# Editing a nanobody against an Arenimonas DUF2383 protein

The target, a DUF2383 domain-containing protein from Arenimonas (possibly just one domain of it): MGGGTTALPNPYAKERRMTDTTNNLSDLIEISEDGTAFYEEAAQKVKDKKLSTLFTRLAKAKSDLAAELSGEVKPVAGKKKPAKRTETTLGELSKAYAGLRKQWPEAGAERYVRMAEVEGQLQTTFQKVVLDKDHSFVVRVLAKQYVSKAEVLNKELRACNRNA

The starting nanobody, numbered sequentially along its chain: QVQLVESGGGSVQAGGSLRLSCAASGSISGFRYMAWFRQAPGKGREGVAVILSKPYTLDAVKGRFTISQDNAKNTLYLQMNSLKPEDTAMYYCAASDYTDGYTSGNGHDSADYWGQGTQVTVSS

Co-folded model of the target and the binder:
């Protein structure tokens, strides 16, 4: 008796593998710097003092992370600096920050929803770094420190959206 | 140039305590970090605790192990409390001038200086 269901192909399998590949130290440093630049600028542009203070704290968390990750990085003998990878999840987040910066004068309240989405995706990316044994112990503990800060800050960011 | 020598290992029953020391032949205040790693038989080497801007510990030992250093004595410490049989391993002191080198996404723990290790054995 034919009663079985045929499973349809999963059209997302290939795309998921591409976004879950390794993120190297240079990419982690770069996205932290991109976020720093965005929030420093946003803190100066926003008129609401509470939002300006929150954006300053977001910038500080990212600049501290970038400094700690890049703090005495030296070339290892016989190693070349890795090529920048623009197809990764971090590459997409970097584009998102650039888009937010470009659109700031025209954007309405929806910018804060988009900012919260970007921060959530970044937090998830660093949560994966915490568990990724292709990263050194030191990089993984720095990622964990950032995730702890991000959980608090991102909750505050989402709360500001609900009250605006 | 800097030599690291561990001491304080030994055998202890579960629930016991040990204090590991790592004496450096020179100043430790200039390192980017100092850390303790361990390697159990048949397993890869894993980080246990590190001092960067502040101390960090591996989740499996959080609350039981405390890393500290004394810059005046050029010595790194690992206080190990409530020891468990799974803590049985060779424990290594490590130090580095930098957080990491350029790697192609394989960030192996490659500190500049390593001690010879001290054995910790925890019996049930």
């Amino acid at each position: 008796m034919g009663g079985g269901t045929t499973a349809l192909p999963n059209p997302y399998a290939k795309e998921r593998r591409m976004t879950d590949t390794t993120n190297n130290l240079s990419d982690l440093i770069e996205i932290s710097e991109d976020g720093t630049a965005f929030y420093e600028e946003a803190a100066q542009k926003v008129k609401d003092k509470k939002l300006s203070t929150l954006f300053t704290r977001l910038a500080k968390a990212k600049s501290d992370l970038a400094a700690e990750l890049s703090g005495e990085v030296k070339p290892v003998a016989g190693k070349k600096k890795p090529a920048k990878r623009t197809e990764t999840t971090l590459g997409e987040l970097s584009k998102a920050y650039a888009g937010l910066r470009k659109q700031w004068p025209e954007a309405g309240a929806e910018r804060y929803v988009r900012m919260a989405e970007v921060e959530g995706q970044l937090q998830t990316t660093f949560q994966k770094v915490v568990l990724d044994k292709d990263h050194s112990f030191v990089v993984r503990v720095l990622a964990k420190q950032y995730v702890s800060k991000a959980e608090v800050l991102n909750k505050e960011l989402r709360a500001c959206n609900r009250n605006a | 140039q800097v030599q690291l020598v561990e001491s304080g290992g030994g055998s202890v029953q579960a629930g016991g305590s040990l204090r590991l020391s790592c004496a450096a032949s020179g100043s430790i205040s200039g390192f980017r970090y100092m850390a303790w790693f361990r390697q159990a038989p048949g397993k890869g080497r894993e980080g246990v605790a590190v001092i960067l801007s502040k101390p960090y510990t591996l989740d499996a030992v959080k609350g039981r192990f405390t890393i500290s250093q004394d810059n005046a004595k050029n010595t790194l410490y690992l206080q190990m409390n409530s020891l468990k049989p799974e803590d049985t391993a060779m424990y290594y002191c490590a130090a580095s001038d930098y957080t990491d080198g350029y790697t192609s996404g394989n960030g192996h723990d490659s500190a500049d200086y390593w001690g010879q290790g001290t054995q910790v054995t925890v019996s049930s």

Every structure and binding outcome here is computed, and none has been measured.

## Polar side chains in CDR3 and CDR1

What does D109A do in the binder's CDR3? It is computed to be unfavorable, so the starting design remains the current lead. D109 rests against target S136 and hydrogen-bonds to the backbone of target F137. Alanine cannot form that bond and finds no lasting contact as the pose shifts, which probably explains the loss.

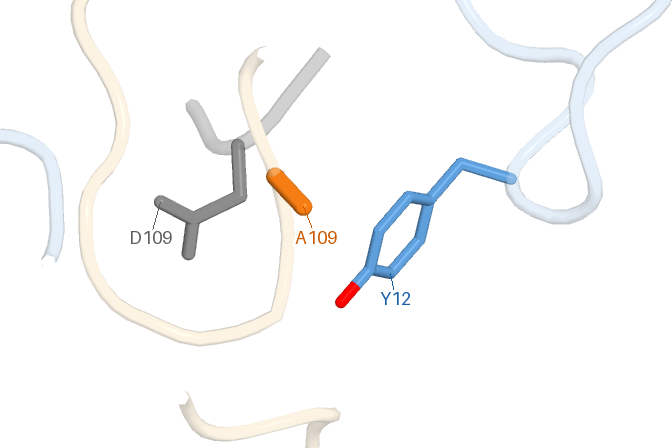
D109A near target Y12, with the old binder laid onto the new pose, the old side chain gray, the new one orange and the target blue. Throughout, dashed lines are the polar contacts of just the one model drawn; the text counts only contacts that most of the models share.

How does R32S fare in CDR1? Predicted affinity is lower. The arginine forms a salt bridge with target E68 and a hydrogen bond to its backbone, whereas the short, uncharged serine only grazes target E72. Binder Y56 trades target Q145 for F137 and K144 in the shifted pose, apparently without making up the difference.

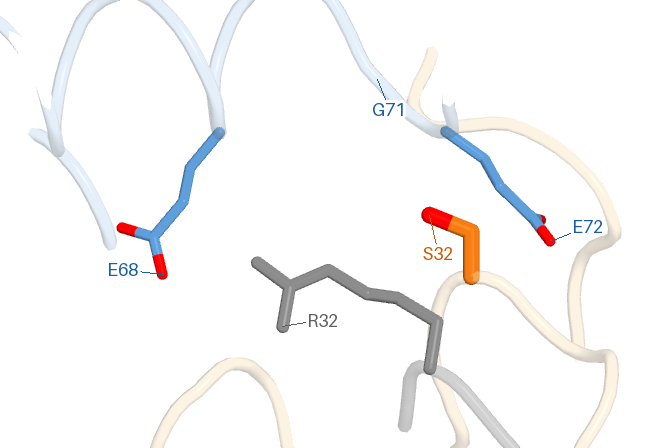
R32S with target E68, G71 and E72.

## The edges of CDR2 and CDR3

Does K54V in CDR2 change the prediction? It is predicted to be neutral and is not kept. Lysine and valine both just brush target Q145. As the pose moves, binder Y56 again exchanges target Q145 for F137 and K144, binder D112 gains a salt bridge to target K74, and binder T99 stops packing on target V138. These changes may roughly cancel.

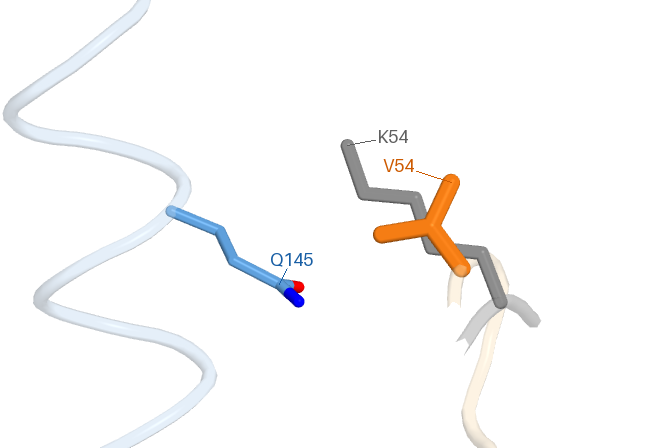
K54V beside target Q145, with the old binder laid onto the new pose.

What about D97Y in CDR3? The calculation neither favors nor disfavors it, and the current lead stands. Neither residue holds a stable contact with the target, so the added ring seems to have nothing to grip. Binder T99 loses its packing on target V138 here too, at no evident cost.

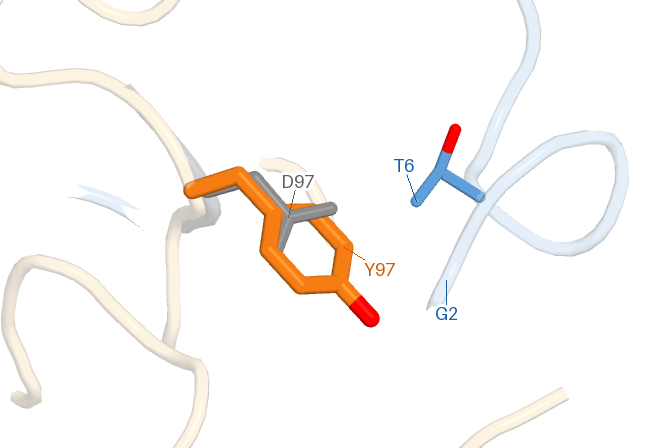
D97Y with target G2 and T6, the old binder overlaid on the new pose.

How does K54H compare with the current lead? This variant is disfavored by the calculation. Histidine gives up the lysine's faint touch on target Q145. In the altered pose, binder Y56 gains target K144 and binder T99 loses target V138. Both shifts also occur with K54V, so the contacts offer no clear explanation.

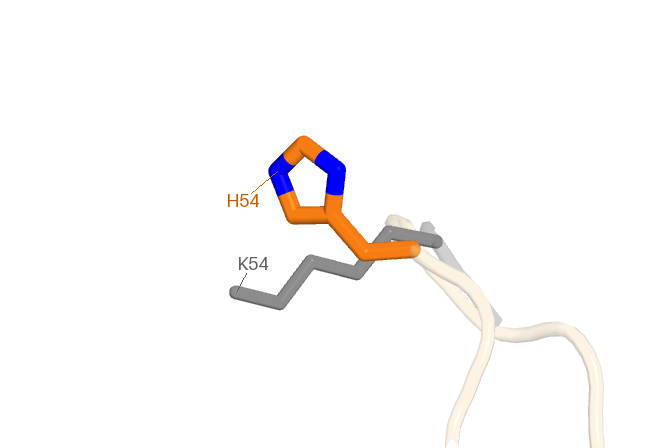
K54H with the old binder laid onto the new pose and no target residue close enough to draw.

What follows from G107V in CDR3? The edit is predicted to be deleterious. Glycine scarcely meets target D134, while valine makes a backbone-to-backbone hydrogen bond with target S136. The pose changes, however, and binder T99 loses its packing on target V138. A branched residue may restrict a loop that needs glycine's freedom, outweighing the new bond.

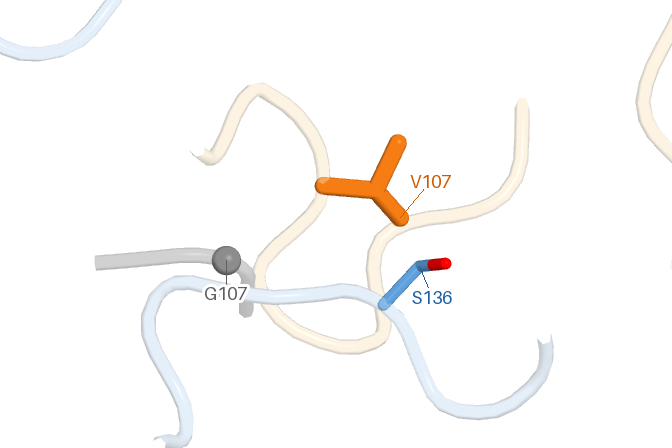
G107V next to target S136, with the old binder overlaid on the new pose.

And K54S in CDR2? It is predicted to be tolerated, with no gain, so the lysine stays. Serine skims target Q145 just as lysine does. The pose adjusts, with binder Y56 moving from target Q145 to F137 and K144, and binder T103 reaching target V76. Since valine and serine both serve, a positive charge seems unnecessary here.

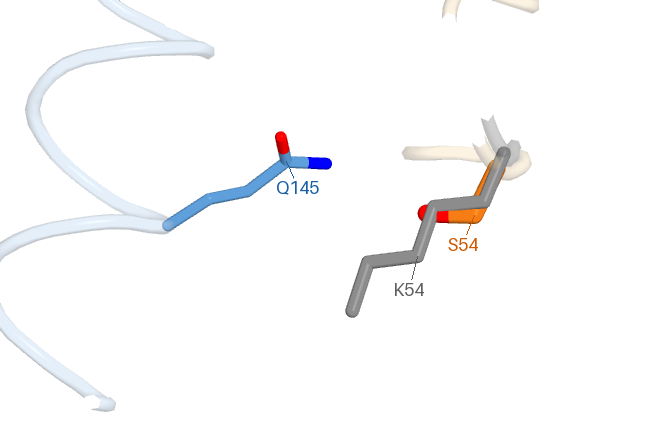
K54S beside target Q145, with the old binder laid onto the new pose.

## CDR1 beside target V138

What happens with Y33D? It is predicted to be severely damaging. The tyrosine lies against target V138, and with aspartate in its place the complex can no longer be modelled reliably. A small charged group is probably a poor partner for this nonpolar surface.

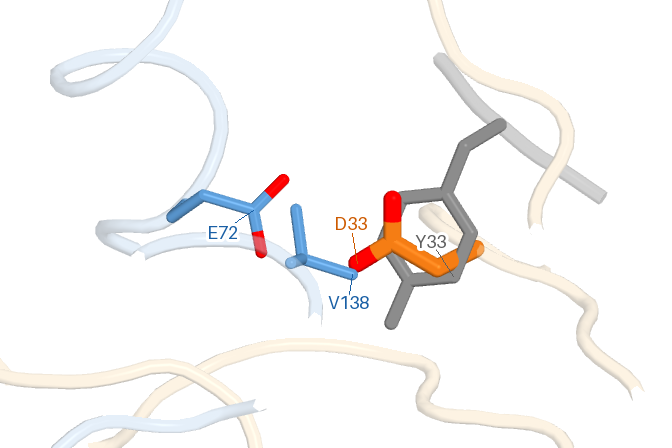
Y33D with target E72 and V138.

How does Y33I do at the same position? Predicted affinity is far lower. Isoleucine still packs against target V138, but the pose shifts, binder R32 loses its hydrogen bond to the target E68 backbone, and binder T99 comes off V138. Together, the two variants suggest that hydrophobicity alone is insufficient and that the tyrosine's size and shape help seat the binder.

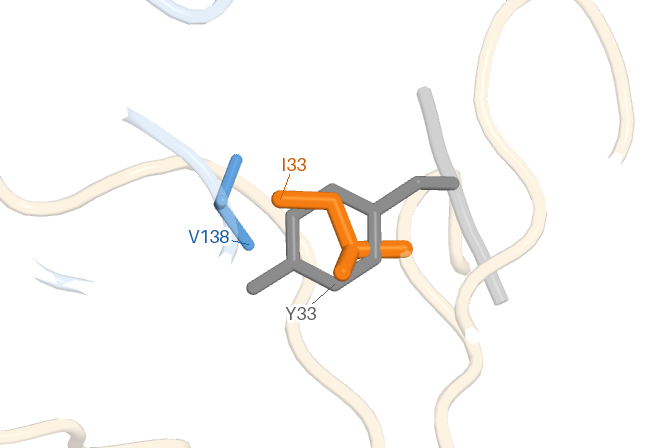
Y33I against target V138.

## Along the CDR3 loop

What is the effect of G105P? It is predicted to be advantageous, and this variant becomes the current lead. Glycine lightly touches target D134, and proline has no persistent contact in the new pose, so direct contacts do not explain the gain. Proline restricts the backbone and may hold CDR3 in a shape that suits the target.

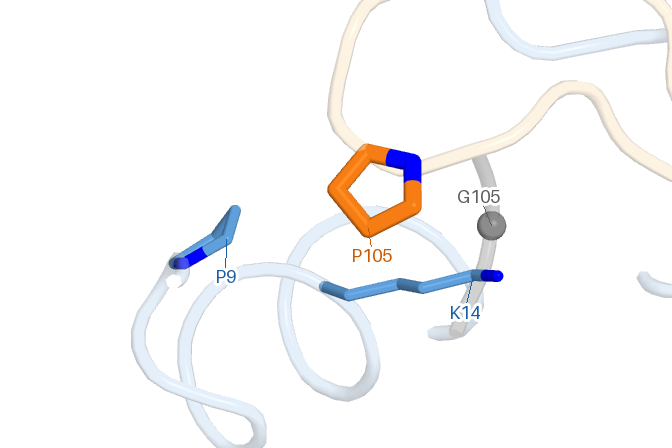
G105P with target P9 and K14, the old binder overlaid on the new pose.

With P105 in place, what does D109E do? It is computed to be unfavorable. Glutamate keeps the aspartate's packing on target S136 and its hydrogen bond to the F137 backbone, and adds packing on F137 and a salt bridge to target R140. These contacts do not account for the decline, though a longer, more flexible side chain may cost more to fix in place. Aspartate is preferred over both alanine and glutamate.

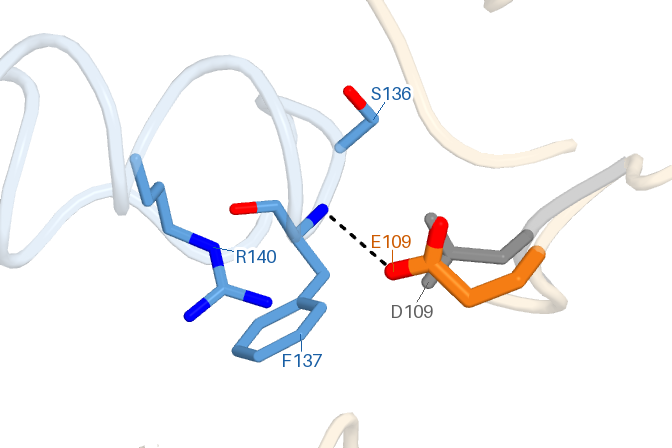
D109E with target S136, F137 and R140, the old binder laid onto the new pose.

Where does T103D leave the design? Predicted affinity is lower. In the current lead, T103 hydrogen-bonds to the backbone of target K133 and D134, and its own backbone also pairs with D134. Aspartate merely grazes target K80 and K81 in a shifted pose, where binder D100 and D109 lose their contacts with target S136. Binder G107 gains a backbone bond to D134, and binder K54 escapes a like charge at target K149, but evidently neither compensates. Aspartate cannot donate a hydrogen bond as threonine's hydroxyl does, and D134 may repel it.

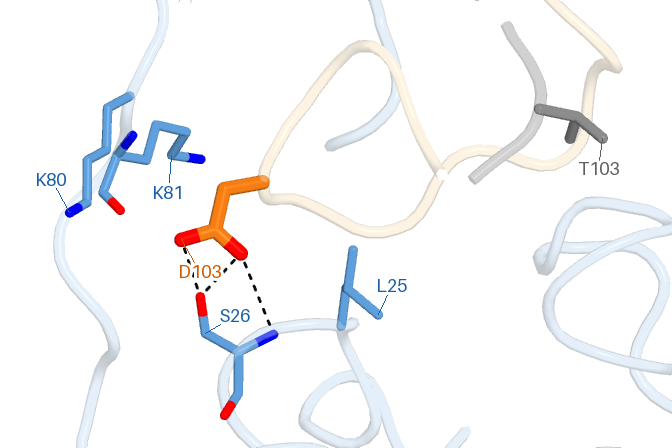
T103D with target L25, S26, K80 and K81, the old binder overlaid on the new pose.

How is T99V judged? The calculation favors it, and it joins G105P in the current lead. By this stage the threonine makes only glancing contact with target L25, E68, L69, G71 and V138. Valine, similar in shape but with a methyl replacing the hydroxyl, packs against L25 and V138, which plausibly suits these nonpolar residues better. The pose also shifts, and binder R32 gains a hydrogen bond to the target L69 backbone.

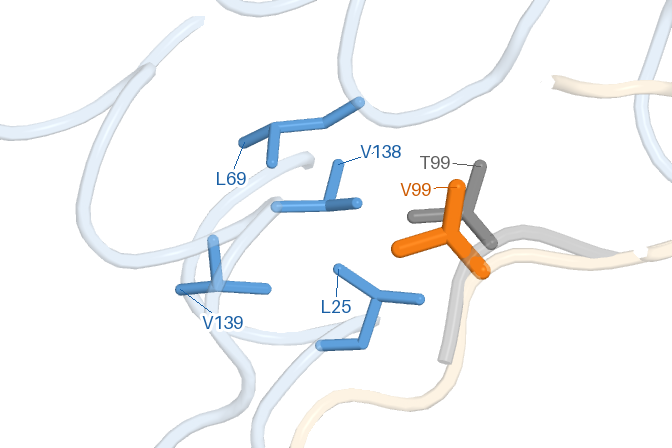
T99V among target L25, L69, V138 and V139, with the old binder laid onto the new pose.

What comes of G101I, two residues along? It is predicted to be damaging. The glycine's backbone hydrogen-bonds to target H135 and to the backbone of target S136. Isoleucine packs against target L25 instead, and in the changed pose binder Y102 leaves target N24 while binder T103 loses its bond to the target K133 backbone. The bulk probably prevents the close approach these hydrogen bonds need.

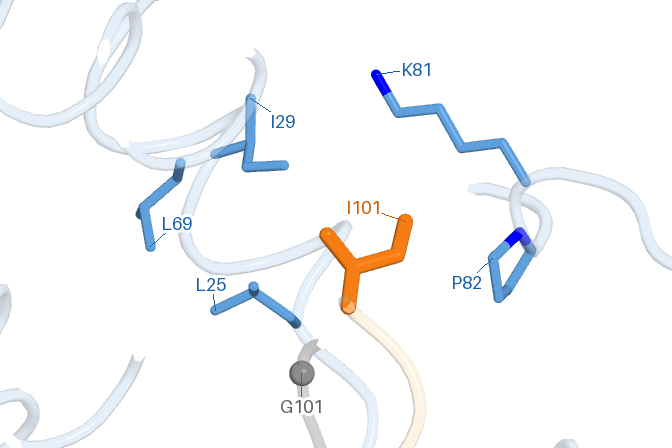
G101I with target L25, I29, L69, K81 and P82, the old binder overlaid on the new pose.

What does S110N bring? It is predicted to be neutral and is not carried forward. Serine only brushes target Y12, and asparagine makes no consistent contact, suggesting a peripheral position. Binder R32 loses its bond to the target L69 backbone without apparent penalty.

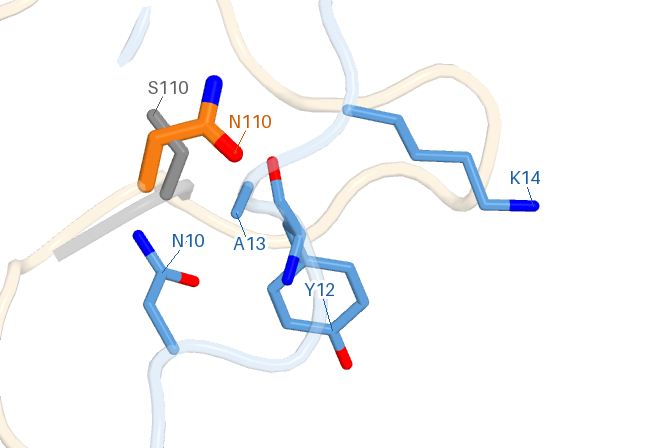
S110N with target N10, Y12, A13 and K14.

## The whole interface

The best design overall is G105P+T99V, with higher predicted affinity than the start and an interface modelled with moderate confidence: QVQLVESGGGSVQAGGSLRLSCAASGSISGFRYMAWFRQAPGKGREGVAVILSKPYTLDAVKGRFTISQDNAKNTLYLQMNSLKPEDTAMYYCAASDYVDGYTSPNGHDSADYWGQGTQVTVSS

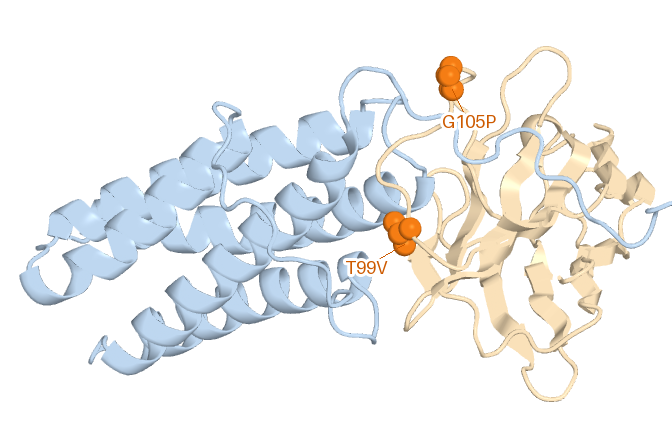
The final complex, with the target pale blue, the binder pale orange and the side chains that differ from the start as orange spheres.

What does this target want from a binder? The predictions favor nonpolar cover for its helical residues L25, F137, V138, V141 and L142. At V138, they prefer the binder's aromatic Y33 to aspartate or isoleucine, and V99 to threonine, with the valine also reaching L25. Binder F37, V50 and L58 cover target F137, while binder L52 and Y56 extend the packing to L142, although these positions were not varied.

Around that patch, the predictions favor well-placed polar groups. Binder R32 bonds to the backbone near target E68, and binder D59, also untested, pairs with target K144. Along the target's K133 to F137 stretch, the preferred binder residues are glycine at 101 and 107, threonine at 103 and aspartate at 109. Proline is favored at binder position 105 and packs against target E15 in the final model.

The calculations argue against shortening binder R32, replacing Y33, adding bulk at 101 or 107, or putting a negative charge at 103. The edits tried at peripheral binder positions 54, 97 and 110 bring no predicted gain, and histidine at 54 is disfavored. As G107V and D109E show, a new contact need not mean higher predicted affinity.